# Editing a minibinder against a bacterial desulfoferrodoxin domain protein

The target is a bacterial desulfoferrodoxin ferrous iron-binding domain-containing protein.

Target sequence: MELLSGDKISNNNRAANMLRTVFYVCPVCSNVIPAAGQAAISCCGISLPQLEPEEMNGEHMVRIEAVEDEQFVTLDHPMSKTHFISFIAWVSGDRVELVKLYPEVNAQCRLHMRGHGYLYLYCNRHGLMRKRL

Starting minibinder: QYVLPGPVTFTEKPKKPGTYEAIVIVVVYDKDDDPIGAGEVTIEVDFSPDTPDTFKVKFTYEGYELEVKVRKKKQ

A model of the two together, with the target as the first chain:
Amino acid sequence: MELLSGDKISNNNRAANMLRTVFYVCPVCSNVIPAAGQAAISCCGISLPQLEPEEMNGEHMVRIEAVEDEQFVTLDHPMSKTHFISFIAWVSGDRVELVKLYPEVNAQCRLHMRGHGYLYLYCNRHGLMRKRL
Amino acid sequence: QYVLPGPVTFTEKPKKPGTYEAIVIVVVYDKDDDPIGAGEVTIEVDFSPDTPDTFKVKFTYEGYELEVKVRKKKQ
Repeated sequence: MELLSGDKISNNNRAANMLRTVFYVCPVCSNVIPAAGQAAISCCGISLPQLEPEEMNGEHMVRIEAVEDEQFVTLDHPMSKTHFISFIAWVSGDRVELVKLYPEVNAQCRLHMRGHGYLYLYCNRHGLMRKRL
Repeated sequence: QYVLPGPVTFTEKPKKPGTYEAIVIVVVYDKDDDPIGAGEVTIEVDFSPDTPDTFKVKFTYEGYELEVKVRKKKQ
């Protein structure tokens, strides 16, 4: 049987990998949209840009403590309505684990950080940051 | 109501000295500190060997005077 379709495209496409995850965030409602690649996304009447991560650094450096089979991630950061950590996420080859955070809570979460991947952090004032682990 | 700047995104990574464009998200807040709108402002950022590792860039948005802090990436 001979097939004539687009499914003979690229080996990279057939090896779908969550390490390519990109993020979109609405600055009005704080909606968070992870995607496996670039997309056209609107929220609250706003065309959202794809976020470009920076290296996690001083003011936004996290502490990670292993607790049984979880990683407890914390940082000292404002959590006011105008300046807060909007989410923390672990991205590996086959998973995205995202914890949404809100004003008036502590900047912390528990994640299952297995294998190699990226830990992402979004600050509504300073943008998307990540650390390779 | 008031306006605060948010994240800065360069349209091209600043790998060498020069003038670069960046997009600044700006958010409009009401008196209860709830976000009620947002906009984008394109700014120019000059990176030169003489600029500090961190410096401020001023701009305006709908009559508001704003500034953002930008940082050179580590090599």

Every structure and binding outcome here is a computational prediction, and none was measured in an experiment.

## Trial 1: P7D

P7D reduced predicted binding. The proline, in the binder's first strand, had rested against target N124, R125, H126 and G127. Aspartate kept only G127 and added Y122. A small charged group was probably a poor substitute for the compact nonpolar ring, despite some new packing elsewhere.

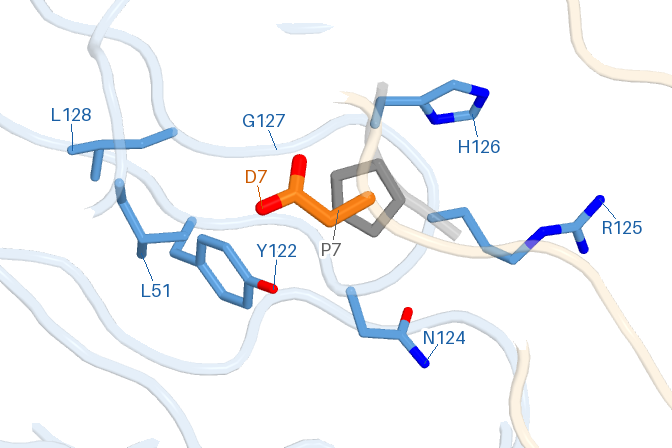
P7D near target Y122 and N124 to G127, with the old side chain gray, the new one orange and target residues blue. Dashes in these pictures mark polar contacts in a single prediction; the text counts only contacts that most of the models share.

## Trial 2: Y29N and R71M

With Y29N and R71M, the design ranked far worse, and no reliable binding pose emerged. Binder Y29, in the second strand, had packed against target T82, while R71, in the fifth, only grazed target N57. Losing the aromatic ring is a plausible cause, but the edits were not tested separately.

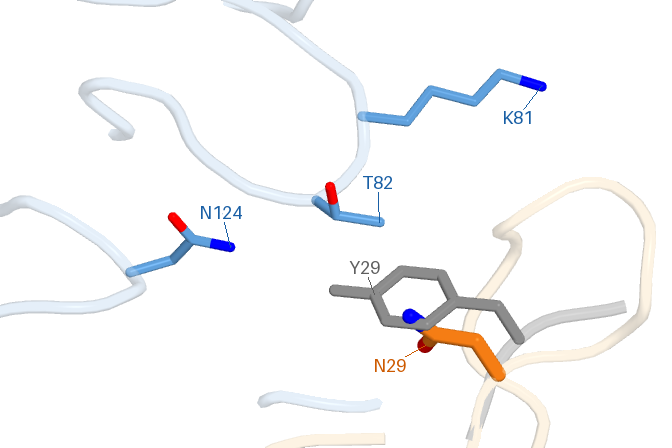
Y29N beside target K81, T82 and N124.

## Trial 3: G6I and P7H

The modelled interface deteriorated with G6I and P7H. Both first-strand positions left the target's N124 to G127 stretch as the binder shifted: isoleucine settled on target P27 and histidine on P49. Binder L4 and Y29 also lost target T82. The larger side chains may not have fitted the original arrangement.

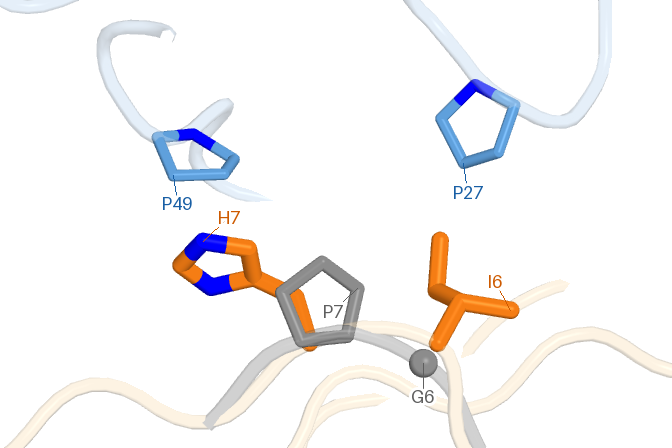
G6I and P7H with target P27 and P49, the old binder laid onto the new pose.

## Trial 4: A38L

A38L brought a large predicted loss. The alanine, in the third strand, had sat against target P27. With leucine, the binder took a different pose in which the new side chain merely brushed target V28 and I46. This suggests there was little room for more than a methyl group.

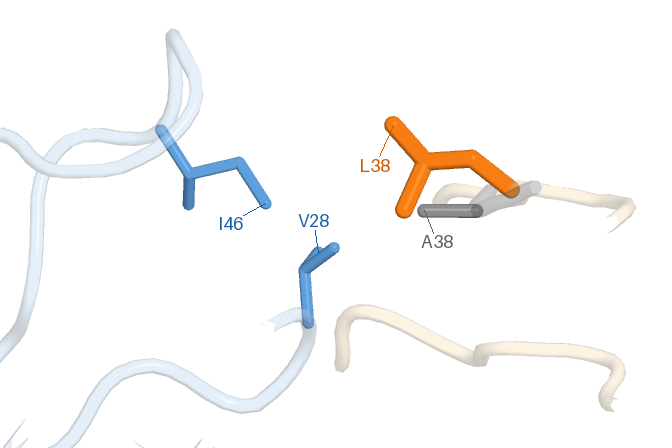
A38L with target V28 and I46, the old binder laid onto the new pose.

## Trial 5: L4K and P7K

Together, L4K and P7K were expected to reduce affinity. Position 4, in the first strand, lost its packing on target T82. Binder K7 packed on target H126 and hydrogen-bonded to its backbone, but covered less of that stretch than proline had. The pose shifted, taking binder I25 and A38 off target P27.

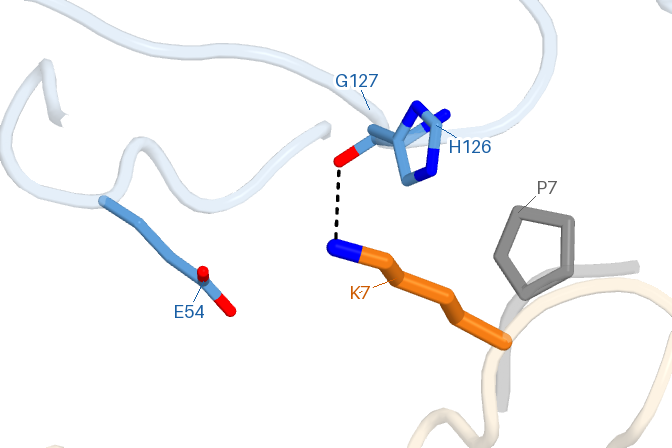
P7K near target E54, H126 and G127, the old binder laid onto the new pose.

## Trial 6: L4E and D34N

The pair L4E and D34N ranked worse. Binder position 4 traded packing on target T82 for a glancing contact with R125. In the loop after the binder's second strand, neutral asparagine gave up the aspartate's salt bridge to target K81. This trial alone could not show which change mattered.

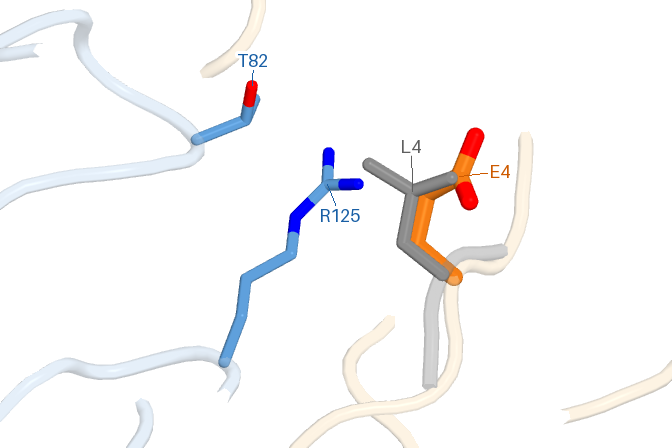
L4E near target T82 and R125.

## Trial 7: E40L

E40L improved predicted binding and became the best design so far. The third-strand glutamate had hardly reached target S47 and P49, whereas leucine packed on I46 and P49, a nonpolar patch that likely suited it better. Binder T9 also gained packing on target P49 and a hydrogen bond to the backbone of E52, and binder K13 came to rest on that same glutamate.

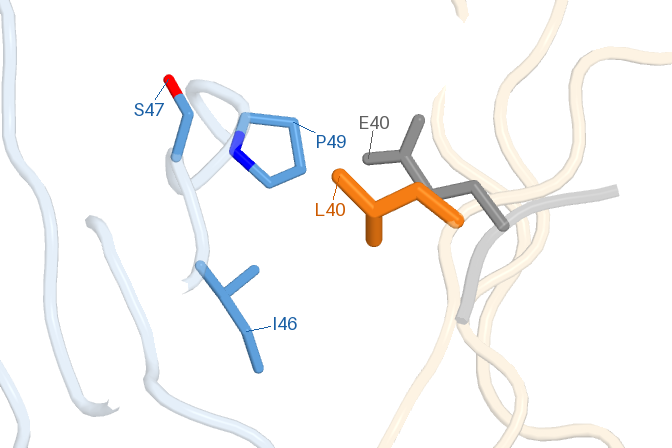
E40L beside target I46, S47 and P49.

## Trial 8: G6F and P7N

On the E40L design, G6F and P7N greatly reduced predicted binding. Phenylalanine packed on target N124 and R125, and asparagine hydrogen-bonded to target Y122 and the backbone of G127. However, the proline's broad packing was gone, as were the recent contacts of binder T9 and K13. The local gains apparently could not make up for these losses.

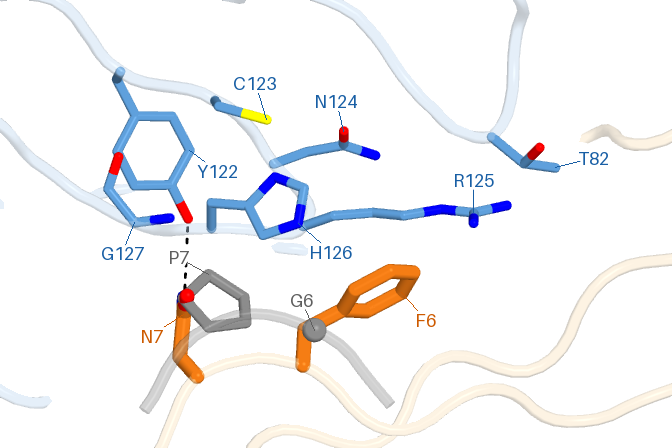
G6F and P7N near target Y122 and N124 to G127.

## Trial 9: L4E

Added alone to the E40L design, L4E ranked worse. The glutamate again lost target T82 and only skimmed R125, forming no salt bridge. Farther along the strand, binder T9 lost its contacts with target P49 and E52, hinting that the edit had disturbed how the strand lay.

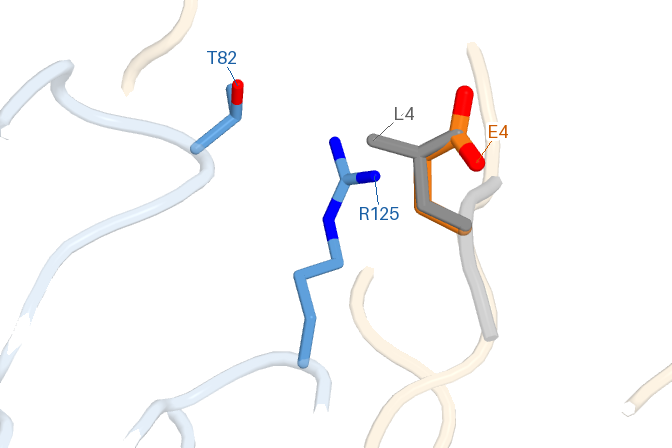
L4E with target T82 and R125.

## Trial 10: K13P

K13P left predicted binding essentially unchanged and was not kept. The lysine, in a binder loop, had formed a salt bridge with target E52 but also lay near the like-charged target R130. Proline kept only the packing on E52, so lost attraction and relieved repulsion may have cancelled. Binder K73 also lost its salt bridge to target E54.

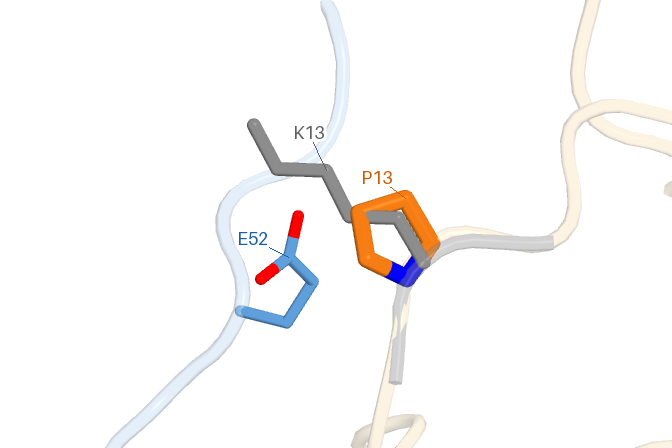
K13P beside target E52.

## Trial 11: D53K

With D53K, the design ranked about the same. Neither residue at this binder loop position made steady contact with the target, which probably explains why reversing the charge mattered so little. Binder I23 gained packing on target P49, but the edit was not carried forward.

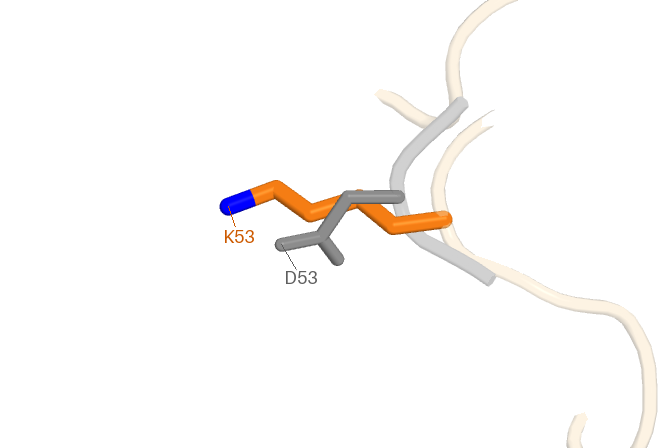
D53K, with no target residue close enough to be drawn.

## Trial 12: L4E and F55Q

Combining L4E with F55Q gave a predicted gain, and both joined E40L in the best design so far. Binder position 4 lost target T82 and found no steady replacement. Position 55, in the fourth strand, had no lasting target contact before or after, so the contacts do not explain the result.

Since L4E alone had ranked worse on the same parent, F55Q made the difference in that setting, perhaps through the binder's own fold. Its effect without L4E was not tested.

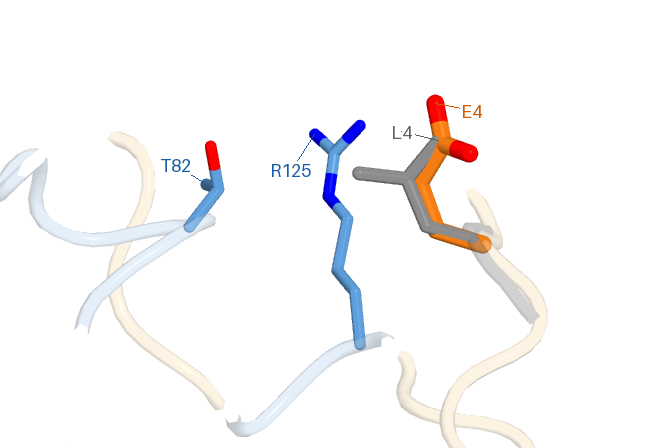
L4E shown with target T82 and R125.

## Trial 13: K13P

On the updated design, K13P again left predicted binding about the same and was set aside. Proline preserved the packing on target E52 and removed the positive charge near target R130. That charge appeared to cost little.

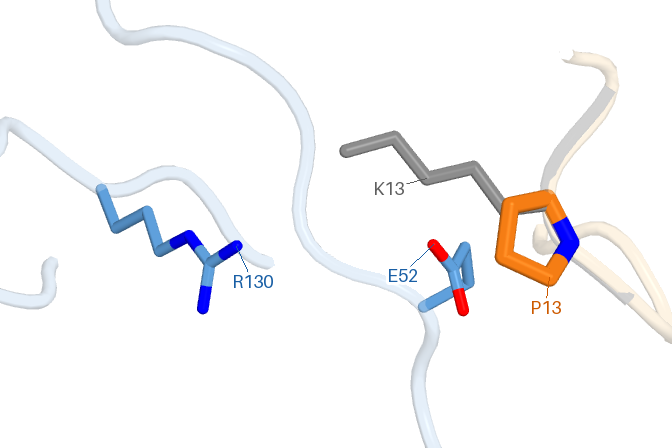
K13P near target E52 and R130.

## Trial 14: L40S

The modelled interface deteriorated with L40S. Small, polar serine did not maintain the leucine's packing on target I46 and P49. Binder I25 picked up P49, but binder T9 lost target L51 and its hydrogen bond to E52, and binder K13 lost E52 too. The leucine seemed to support contacts beyond its own.

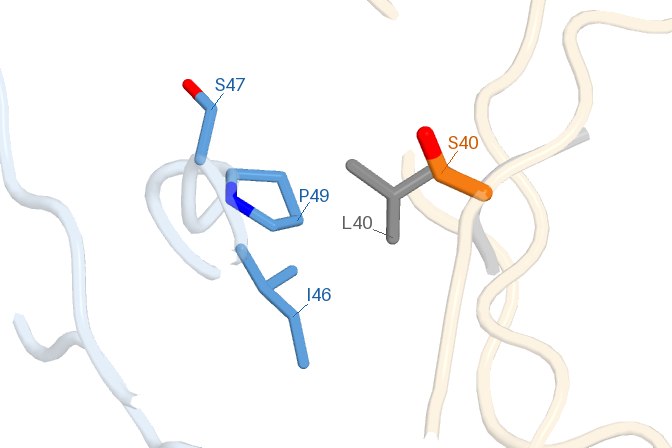
L40S beside target I46, S47 and P49.

## Trial 15: K13P and D34N

K13P with D34N produced no clear predicted gain or loss, and neither was kept. Binder P13 still packed on target E52, while N34 replaced the salt bridge to target K81 with a hydrogen bond. The two loops seemed to tolerate losing these charges while staying in contact.

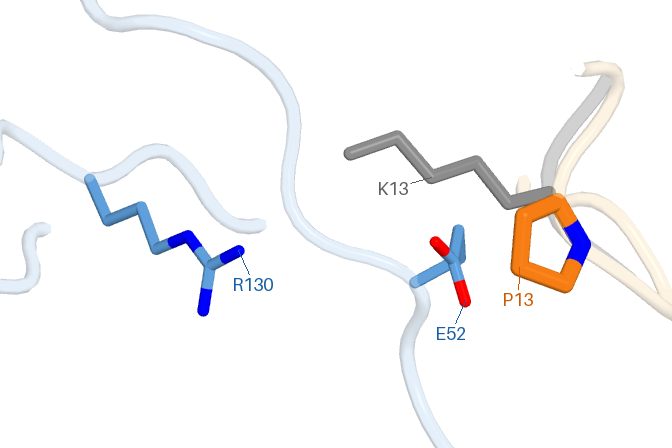
K13P with target E52 and R130.

## Trial 16: D32E and L40Q

The design carrying D32E and L40Q ranked far worse. Binder loop position 32 kept its backbone hydrogen bond to target K81. Glutamine 40 exchanged packing on target I46 and P49 for a hydrogen bond to the backbone of S47, and binder T9 lost target P49, L51 and E52. The contacts point toward L40Q, although D32E may have contributed.

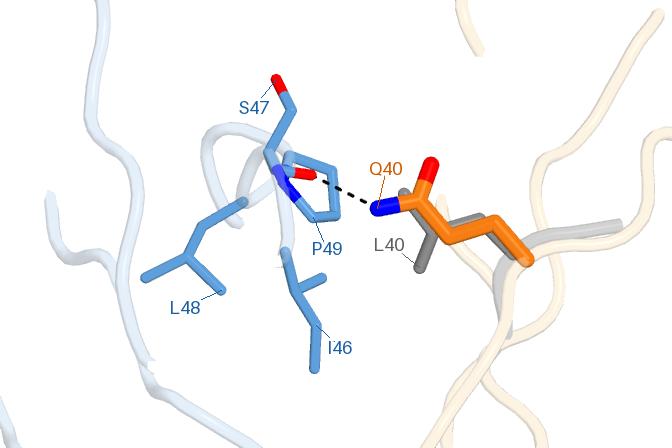
L40Q near target I46, S47, L48 and P49.

## Trial 17: L40Y

L40Y was expected to reduce affinity. Tyrosine still packed on target I46 and P49, but binder T9 lost its contact with P49. Reaching the patch was apparently not enough, and the larger, flat ring may have fitted less well than leucine's branched side chain.

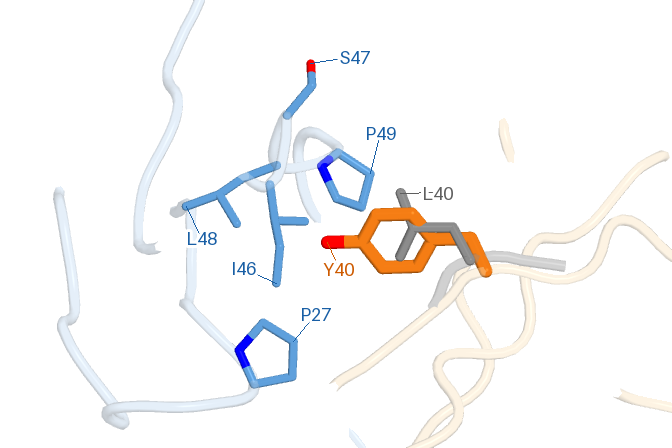
L40Y near target P27, I46 and P49.

## Trial 18: D34N

D34N alone left predicted binding roughly unchanged and was not adopted. The binder's asparagine hydrogen-bonded to target K81 in place of the salt bridge, suggesting that a neutral polar partner was sufficient. Together with trial 9, this made L4E the likelier source of the loss in trial 6.

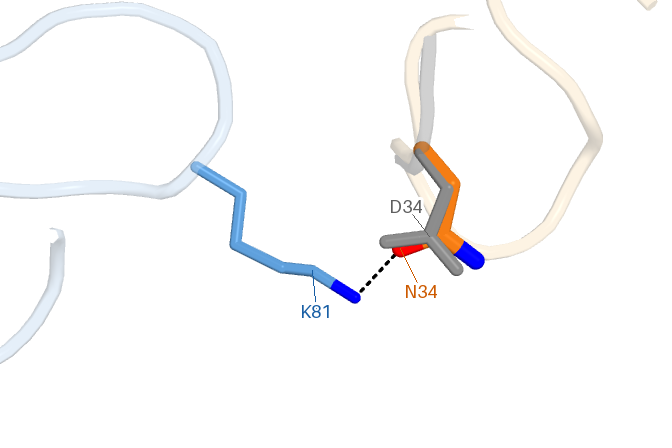
D34N beside target K81.

## The final design and what this target favors

The best design overall came from trial 12 and carried L4E, E40L and F55Q. It ranked far better than the start, with a confidently predicted interface.

Final sequence: QYVEPGPVTFTEKPKKPGTYEAIVIVVVYDKDDDPIGAGLVTIEVDFSPDTPDTQKVKFTYEGYELEVKVRKKKQ

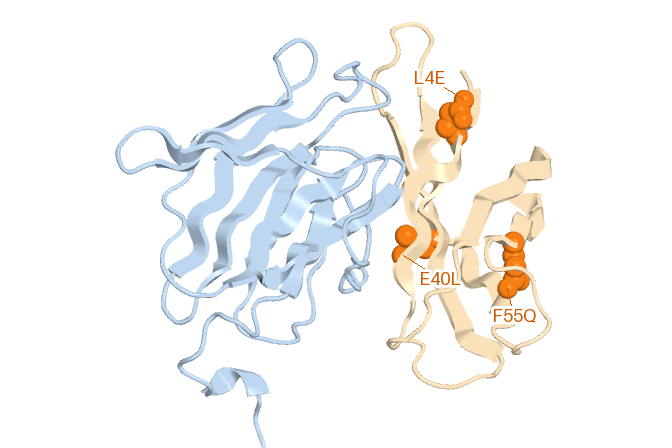
The final complex, with the target pale blue, the binder pale orange and side chains that differ from the start as orange spheres.

The predictions favor a medium-sized aliphatic side chain at binder position 40, against target I46 and P49. Leucine outranked glutamate, serine and tyrosine, as well as glutamine paired with D32E. They also favor keeping binder T9 seated on target P49 and L51 and hydrogen-bonded to the backbone of E52, since several poorer designs lost some of these contacts.

Elsewhere, the modelled interface favors proline at binder position 7, against target N124 to G127, and a small alanine at 38, which shares target P27 with binder I25. Binder Y29 on target T82 looks worth keeping, though it was only changed alongside another edit. The binder's loop from D32 to P35 meets target K81, T82 and V28, with either aspartate or asparagine serving at 34. Position 13 tolerated lysine or proline, and the charge at 53 mattered little.

The predictions argue against bulk at binder position 38, against replacing the G6 and P7 pair, and against trading nonpolar packing for new hydrogen bonds. They favor glutamate at position 4 only in the company of F55Q.